Nanobody substitutions against a TonB C-terminal domain-containing protein

An aspartate on a helix was the most distinctive residue of this site on the TonB C-terminal domain-containing protein from Chondromyces crocatus, and the starting nanobody surrounded it with charged, polar and aromatic side chains. All structures and effects on binding were computed, and none was measured.

Target sequence: MTGDVPKIDQKLAKLTDKIATCIADHGGLSAKSATLKLQFLVRTTGRAESVEIASKKSISDEAAQCVRTLLKGRSVGTPSDDPTGVTLTITLKPR

Starting nanobody: QVQLVESGGGLVRTGGSLRLSCAASGSISFDDIYKWYRQAPGLQREWIATIYGLDITLYASSVEGRFTGSRENEETVYLYLNNLEPEDTAVYYCEVVLIVSGQSYWGQGTQVTVSS

This is the structural model for those sequences.
Amino acid sequence: MTGDVPKIDQKLAKLTDKIATCIADHGGLSAKSATLKLQFLVRTTGRAESVEIASKKSISDEAAQCVRTLLKGRSVGTPSDDPTGVTLTITLKPR
Amino acid sequence: QVQLVESGGGLVRTGGSLRLSCAASGSISFDDIYKWYRQAPGLQREWIATIYGLDITLYASSVEGRFTGSRENEETVYLYLNNLEPEDTAVYYCEVVLIVSGQSYWGQGTQVTVSS
Repeated sequence: MTGDVPKIDQKLAKLTDKIATCIADHGGLSAKSATLKLQFLVRTTGRAESVEIASKKSISDEAAQCVRTLLKGRSVGTPSDDPTGVTLTITLKPR
Repeated sequence: QVQLVESGGGLVRTGGSLRLSCAASGSISFDDIYKWYRQAPGLQREWIATIYGLDITLYASSVEGRFTGSRENEETVYLYLNNLEPEDTAVYYCEVVLIVSGQSYWGQGTQVTVSS
């Protein structure tokens, strides 16, 4: 991450149930943990743009795309610079 | 009232590993949010990771791939620190945010020192 989006974890708290639904709707998790790494840009609008899946482990393509779609255009906070590149790493475990 | 106690810090060589623990006392629910931070001398406190319930953890890019957060139950979270470098030297803090009230509680921190 070349810049900073200070409140990103607070902004993403609203999406955690939707992320879990993405997993449940697309085969769930068969592994003890899964990792999803996303990259995107944040401009002065504070929205996630150009959201791409950088890598994934133990998660289906469909579930990863579901999460990517949740992030597209989402308000993630005010960036320190315009643009700010963000790498977001999420670890997921079965409930 | 919630009290948090961090533990597991210590002195370790570059490349080493540590497991930090955060133990909460008081009423904590599954939905409450734990966070890990660190603060090196003379620097601002840095957010490291946020653990949402038992199933989702978010990491700062500075520690991605090297640190792993986990939550064992309502009262206990861990932070596994791997491939440690001198730049990781800091006091590590645990915070819990109660979802119902929005109220936040902090531990007093545990020192991690990484020698060359």

Residues were numbered sequentially along each chain, without an antibody scheme. The aspartate, target D9, formed a salt bridge with binder K35 and a hydrogen bond with T50, and lay against W47, Y52 and L58. Binder I56 met target T16, I19 and L92. Beside the helix, the backbones of binder D55, T57 and Y59 in CDR2 paired with target K93, T91 and T89, while framework E64 formed a salt bridge with target K37. Each mutant was compared with the parent sequence, meaning the best design up to that point.

1. V97F enlarged a CDR3 valine that had no consistent contact with the target. Predicted affinity was essentially unchanged, and the substitution was not kept. The phenylalanine did not engage the target either, and binder W47 lost its contact with target D9 at no evident cost.

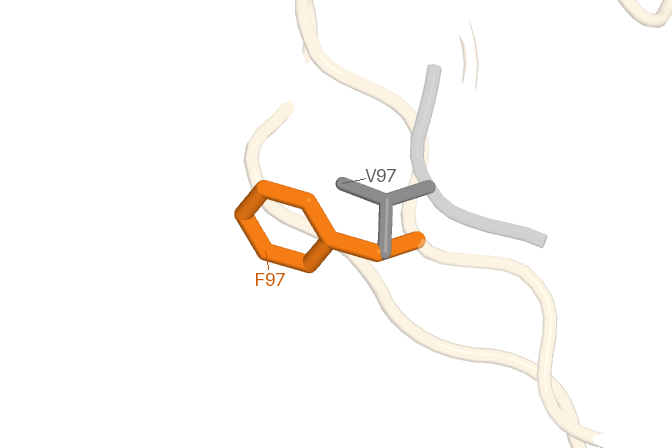
V97F, with no target residue near enough to draw; close-ups show the old side chain in gray, the new one in orange and any target residues in blue. The close-ups each come from a single predicted structure, whose polar contacts are dashed; the text goes by what most predictions agree on, which may be fewer bonds.

2. L54Y replaced a CDR2 leucine that only grazed target K93. The mutant was a better predicted binder and became the parent sequence. The tyrosine made the same marginal contact, so the contacts did not explain the gain.

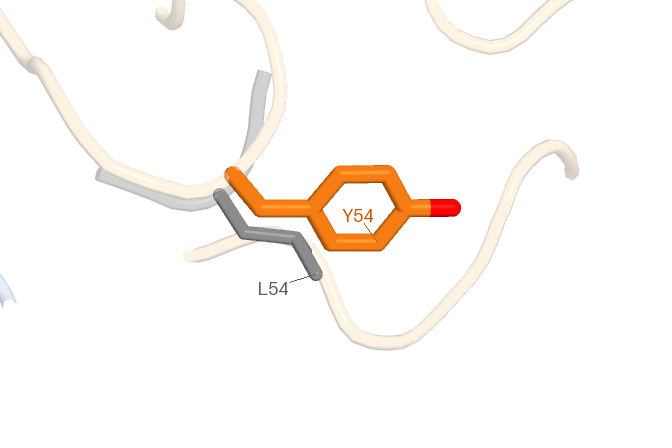
L54Y, with no target residue close enough to be drawn.

3. F30W changed a CDR1 phenylalanine that lay outside the interface. The calculation showed no clear preference, and F30 stayed. The tryptophan also made no stable target contact. Elsewhere, binder W47 gained a hydrogen bond to target D9 and binder Y54 settled against target K93, without apparent benefit.

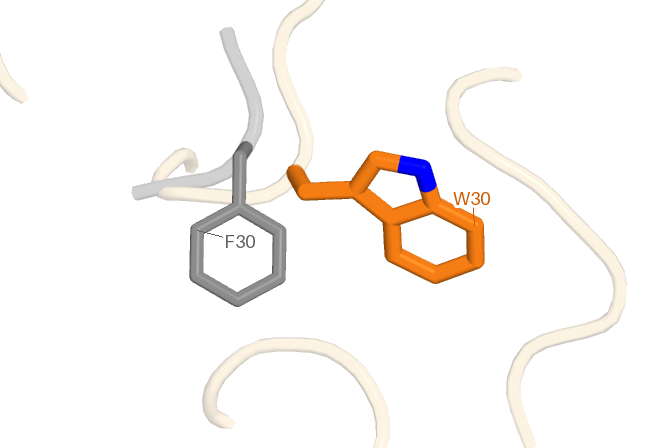
F30W, with no target residue within drawing distance.

4. T50Y and D55F were introduced together in CDR2. T50 had touched and hydrogen-bonded to target D9, while D55 had made a backbone hydrogen bond with target K93 and a salt bridge with R95. Predicted affinity fell sharply, and both were discarded. The nanobody could no longer be placed reliably on the target. A tyrosine may have crowded D9, and a phenylalanine could not supply the charge that paired with R95, but neither substitution was tested alone.

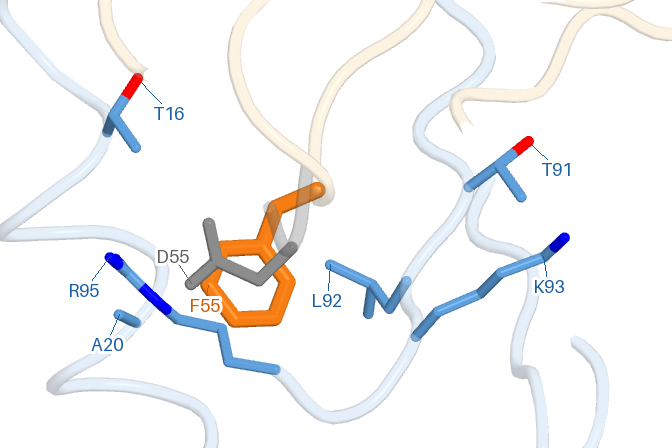
D55F with target T16, A20, T91, L92, K93 and R95.

5. T57I altered a CDR2 threonine that was hydrogen-bonded to target T91, backbone to backbone. Predicted affinity held level, and the parent sequence was retained. Isoleucine preserved the bond, which did not require the threonine hydroxyl. The salt bridge between binder D55 and target R95 disappeared, suggesting that it was dispensable.

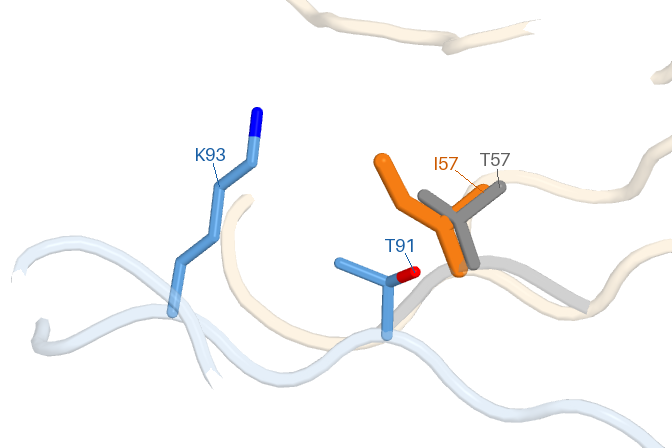
T57I beside target T91 and K93.

6. Y52P replaced the CDR2 tyrosine that lay along target D9, A13 and T16 and hydrogen-bonded to the D9 backbone. It was strongly disfavored by the calculation and was dropped. No dependable binding arrangement emerged. Proline probably could not cover successive turns of the helix as the tyrosine had, and it may also have distorted CDR2.

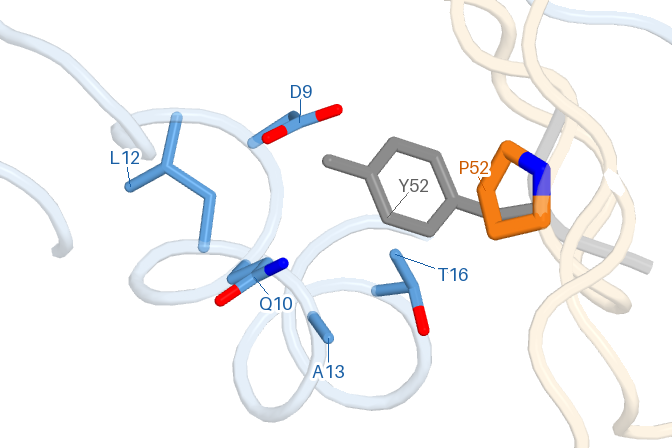
Y52P laid onto the pose of the parent sequence, with target D9, Q10, L12, A13 and T16.

7. V97F and I99M changed two CDR3 residues, neither in regular contact with the target. The pair was predicted to boost binding, and both were carried forward. F97 now rested against target Q10 and M99 against A13. Binder K35 and W47 gained contact with target D9 and T2, respectively, while binder L58 drew away from D9 and L88. The longer side chains apparently brought CDR3 within reach of the helix. V97F alone had been neutral in the starting design, which pointed to I99M or to the combination.

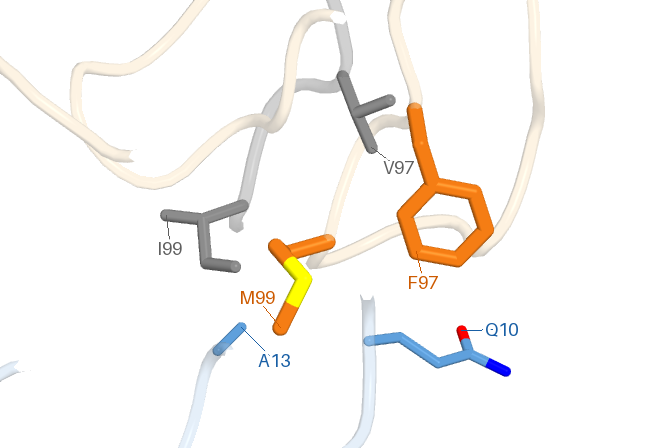
V97F and I99M with target Q10 and A13.

8. I33L exchanged a CDR1 isoleucine, in only glancing contact with target D9, Q10 and A13, for its isomer. Predicted affinity rose, and L33 joined the parent sequence. The leucine fitted against Q10 and A13, and binder K35 gained a hydrogen bond to Q10. Binder L58 regained target D9 and L88 but lost I90. Moving the branch farther from the backbone probably gave a shape better matched to the helix.

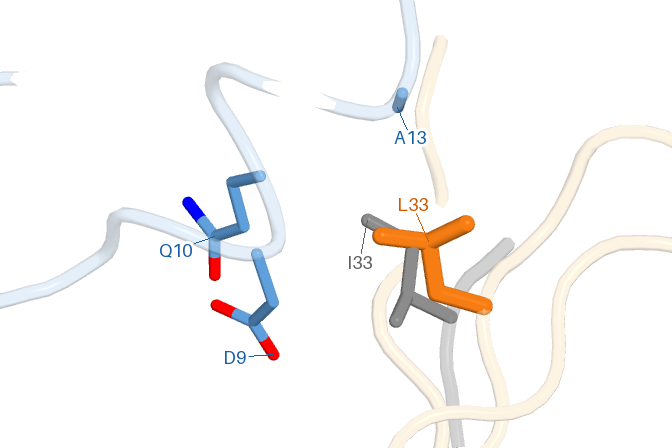
I33L with target D9, Q10 and A13.

9. T57V put a methyl in place of the hydroxyl on the threonine paired with target T91. The mutant was a comparable predicted binder and was not adopted. The backbone bond persisted, and binder D55 came to lie against target K93. As with isoleucine, a β-branched side chain seemed sufficient to support the strand pairing.

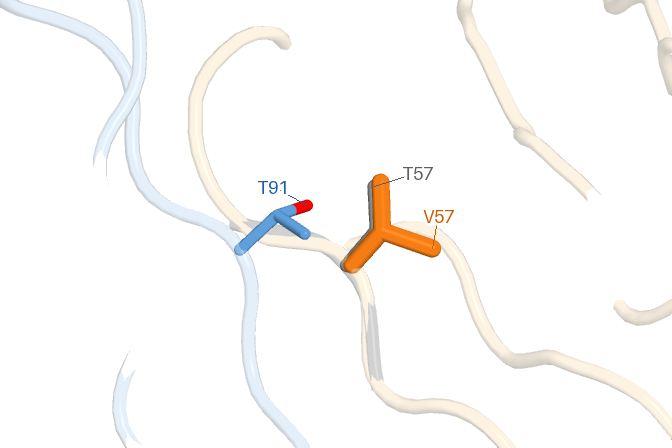
T57V next to target T91.

10. F97Y added a hydroxyl to the CDR3 ring that rested on target Q10. Predicted affinity was about the same, so F97 remained. The tyrosine kept the Q10 contact, and its hydroxyl apparently found no useful partner.

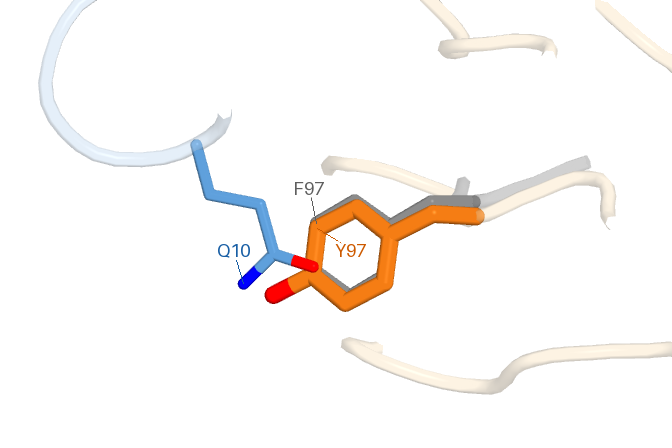
F97Y next to target Q10.

11. G53K placed a long, positively charged side chain at a CDR2 position with no persistent target contact. The mutant was favored by the calculation and became the parent sequence. K53 lay across target T16 and formed a salt bridge with D17. Its neighbor Y54 now contacted both and hydrogen-bonded to D17. Binder D55 gave up its backbone bond to target K93 and its interactions with R95, so the added hold on the helix seemed to outweigh those losses at the target's C-terminal end.

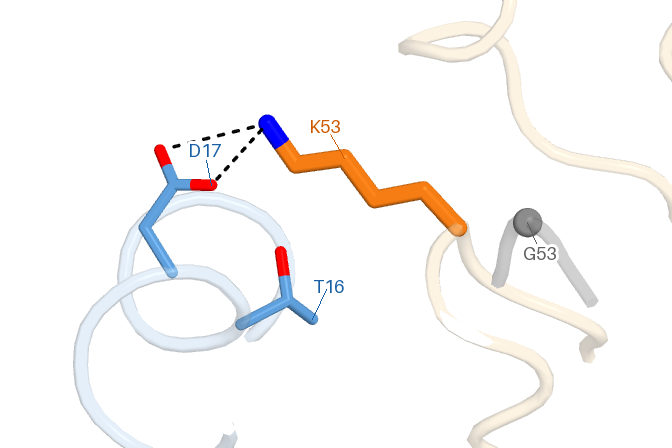
G53K with target T16 and D17.

12. Y54G was combined with F97Y. Y54 had covered target T16, D17 and A20 and hydrogen-bonded to D17, while F97 had touched Q10. The mutant was a poorer predicted binder and was set aside. G54 only brushed target K93 and R95, binder K53 lost target T16, and Y97 kept Q10. Since F97Y had been neutral earlier, removal of the ring at 54 was the likelier cause.

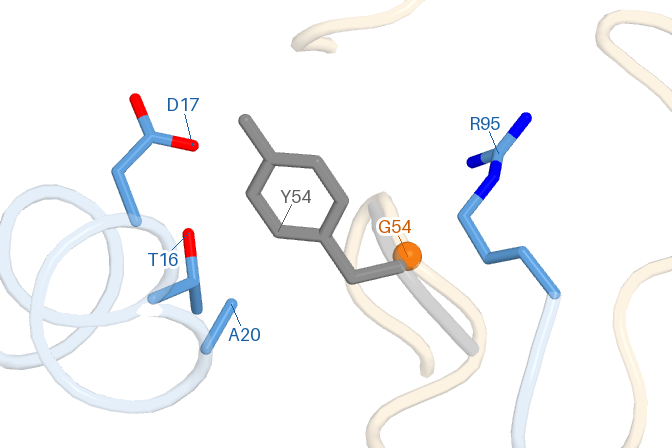
Y54G with target T16, D17, A20 and R95.

13. Y52D put a short acidic residue in place of the tyrosine spanning target D9, A13 and T16. Predicted affinity was far lower, and Y52 was retained. The nanobody shifted on the target, and D52 made no lasting contact. Binder K53 and I56 left target T16, and binder D55 left K93. Repulsion from D9 may have contributed, but the similar result with proline suggested that loss of the tyrosine itself mattered.

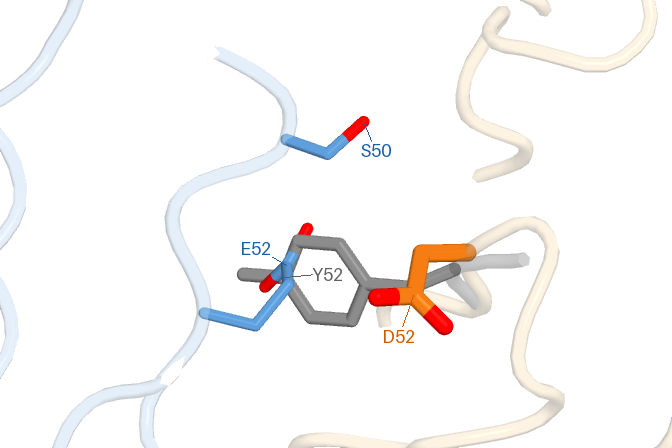
Y52D, with the parent binder laid onto the mutant's pose and target S50 and E52 drawn.

14. D55P replaced the CDR2 aspartate, which by then simply leaned on target K93. It was predicted to diminish binding greatly and was rejected. Proline still touched K93, but binder K35 lost its packing against target Q10, K53 its contact with T16, and Y59 its hydrogen bond to T91. These scattered losses suggested that the constrained proline backbone changed how CDR2, and with it the nanobody, was seated.

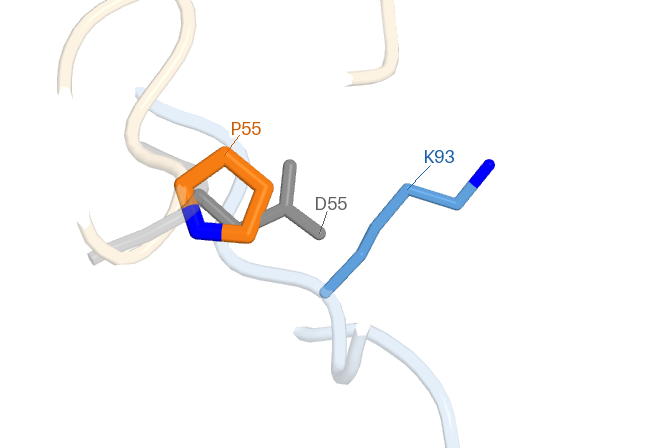
D55P beside target K93.

15. F97L swapped the ring against target Q10 for a smaller aliphatic group. Predicted affinity hardly moved, and the parent sequence stood. Leucine still reached Q10, although binder M99 lost target A13. Neither an aromatic ring at 97 nor that methionine contact appeared essential.

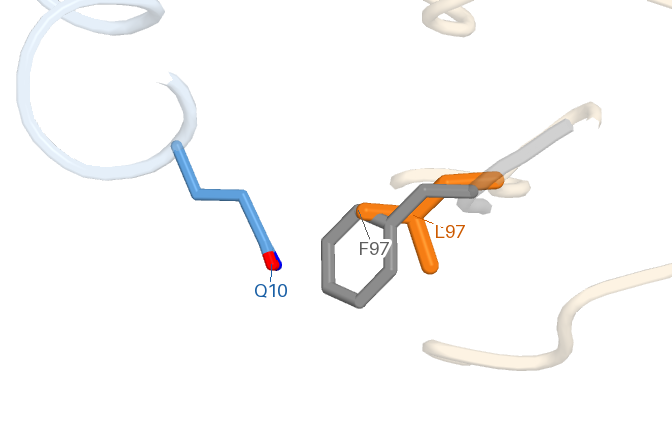
F97L beside target Q10.

16. Y54W enlarged the ring that lay over target T16, D17 and A20 and hydrogen-bonded to D17. The calculation rated the two about equally, and Y54 stayed. Tryptophan retained the T16 and A20 contacts and the bond to D17, probably because it too combined a flat surface with a hydrogen-bond donor.

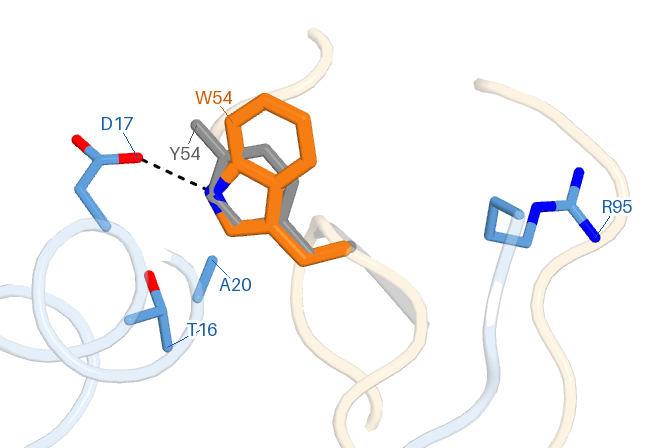
Y54W with target T16, D17, A20 and R95.

17. Y54I and T57L changed both the tyrosine over target T16, D17 and A20 and the threonine paired with target T91. Predicted affinity fell steeply, and neither was kept. The modelled complex was too uncertain to assign contacts. Isoleucine lacked the ring and donor at 54, while leucine lacked the β-branching shared by the residues tolerated at 57. Either or both could have been responsible.

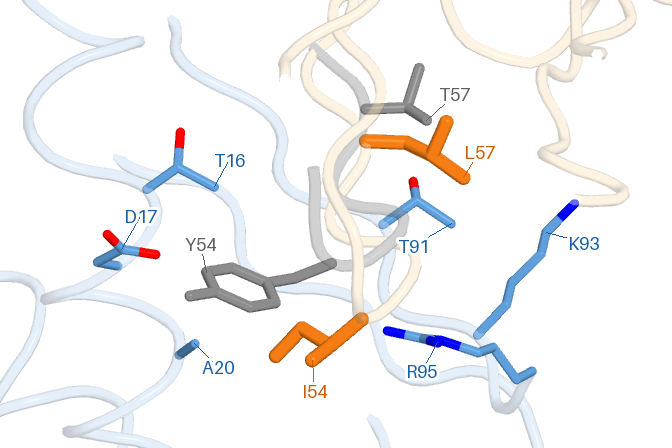
Y54I and T57L with target T16, D17, A20, T91, K93 and R95.

The best design overall was mutant 11, which carried I33L, G53K, L54Y, V97F and I99M. It was a far better predicted binder than the starting nanobody, and its interface was modelled with confidence.

Final sequence: QVQLVESGGGLVRTGGSLRLSCAASGSISFDDLYKWYRQAPGLQREWIATIYKYDITLYASSVEGRFTGSRENEETVYLYLNNLEPEDTAVYYCEVFLMVSGQSYWGQGTQVTVSS

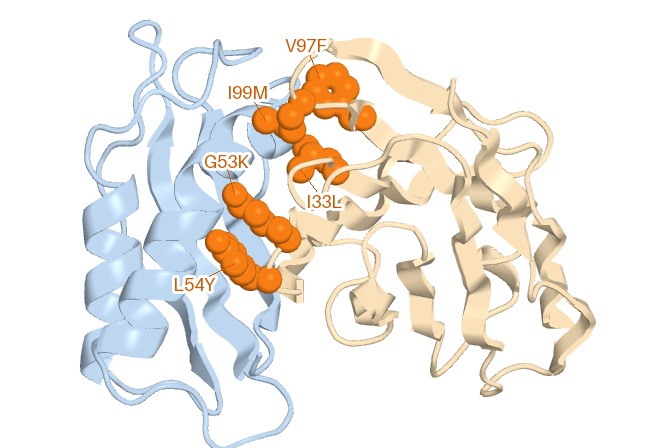
The whole final complex, with the target in pale blue, the binder in pale orange and the side chains that differ from the start as orange spheres.

The predictions favored a binder that covered the target helix from D9 to A20 while pairing with the adjacent strand. At one end of the helix, binder K35 and T50 supplied a positive charge and a hydroxyl for target D9, and Y52 laid its ring along D9, A13 and T16. Target Q10 and A13 were best served by leucine at binder position 33 and by larger hydrophobic residues in CDR3, with phenylalanine, tyrosine or leucine at 97 alongside methionine at 99. Around target T16 and D17, the calculation preferred lysine at binder position 53 and an aromatic hydrogen-bond donor, tyrosine or tryptophan, at 54.

Along the strand, the backbones of binder 57 and 59 carried the pairing, and threonine, valine and isoleucine all served at 57. Hydrophobic I56 and L58 and the E64 salt bridge to target K37 completed the interface but were never varied. The predictions argued against replacing Y52 with proline or aspartate, placing proline at 55 and, probably, removing the ring at 54. They also disfavored T50Y with D55F and Y54I with T57L, each tested only as a pair.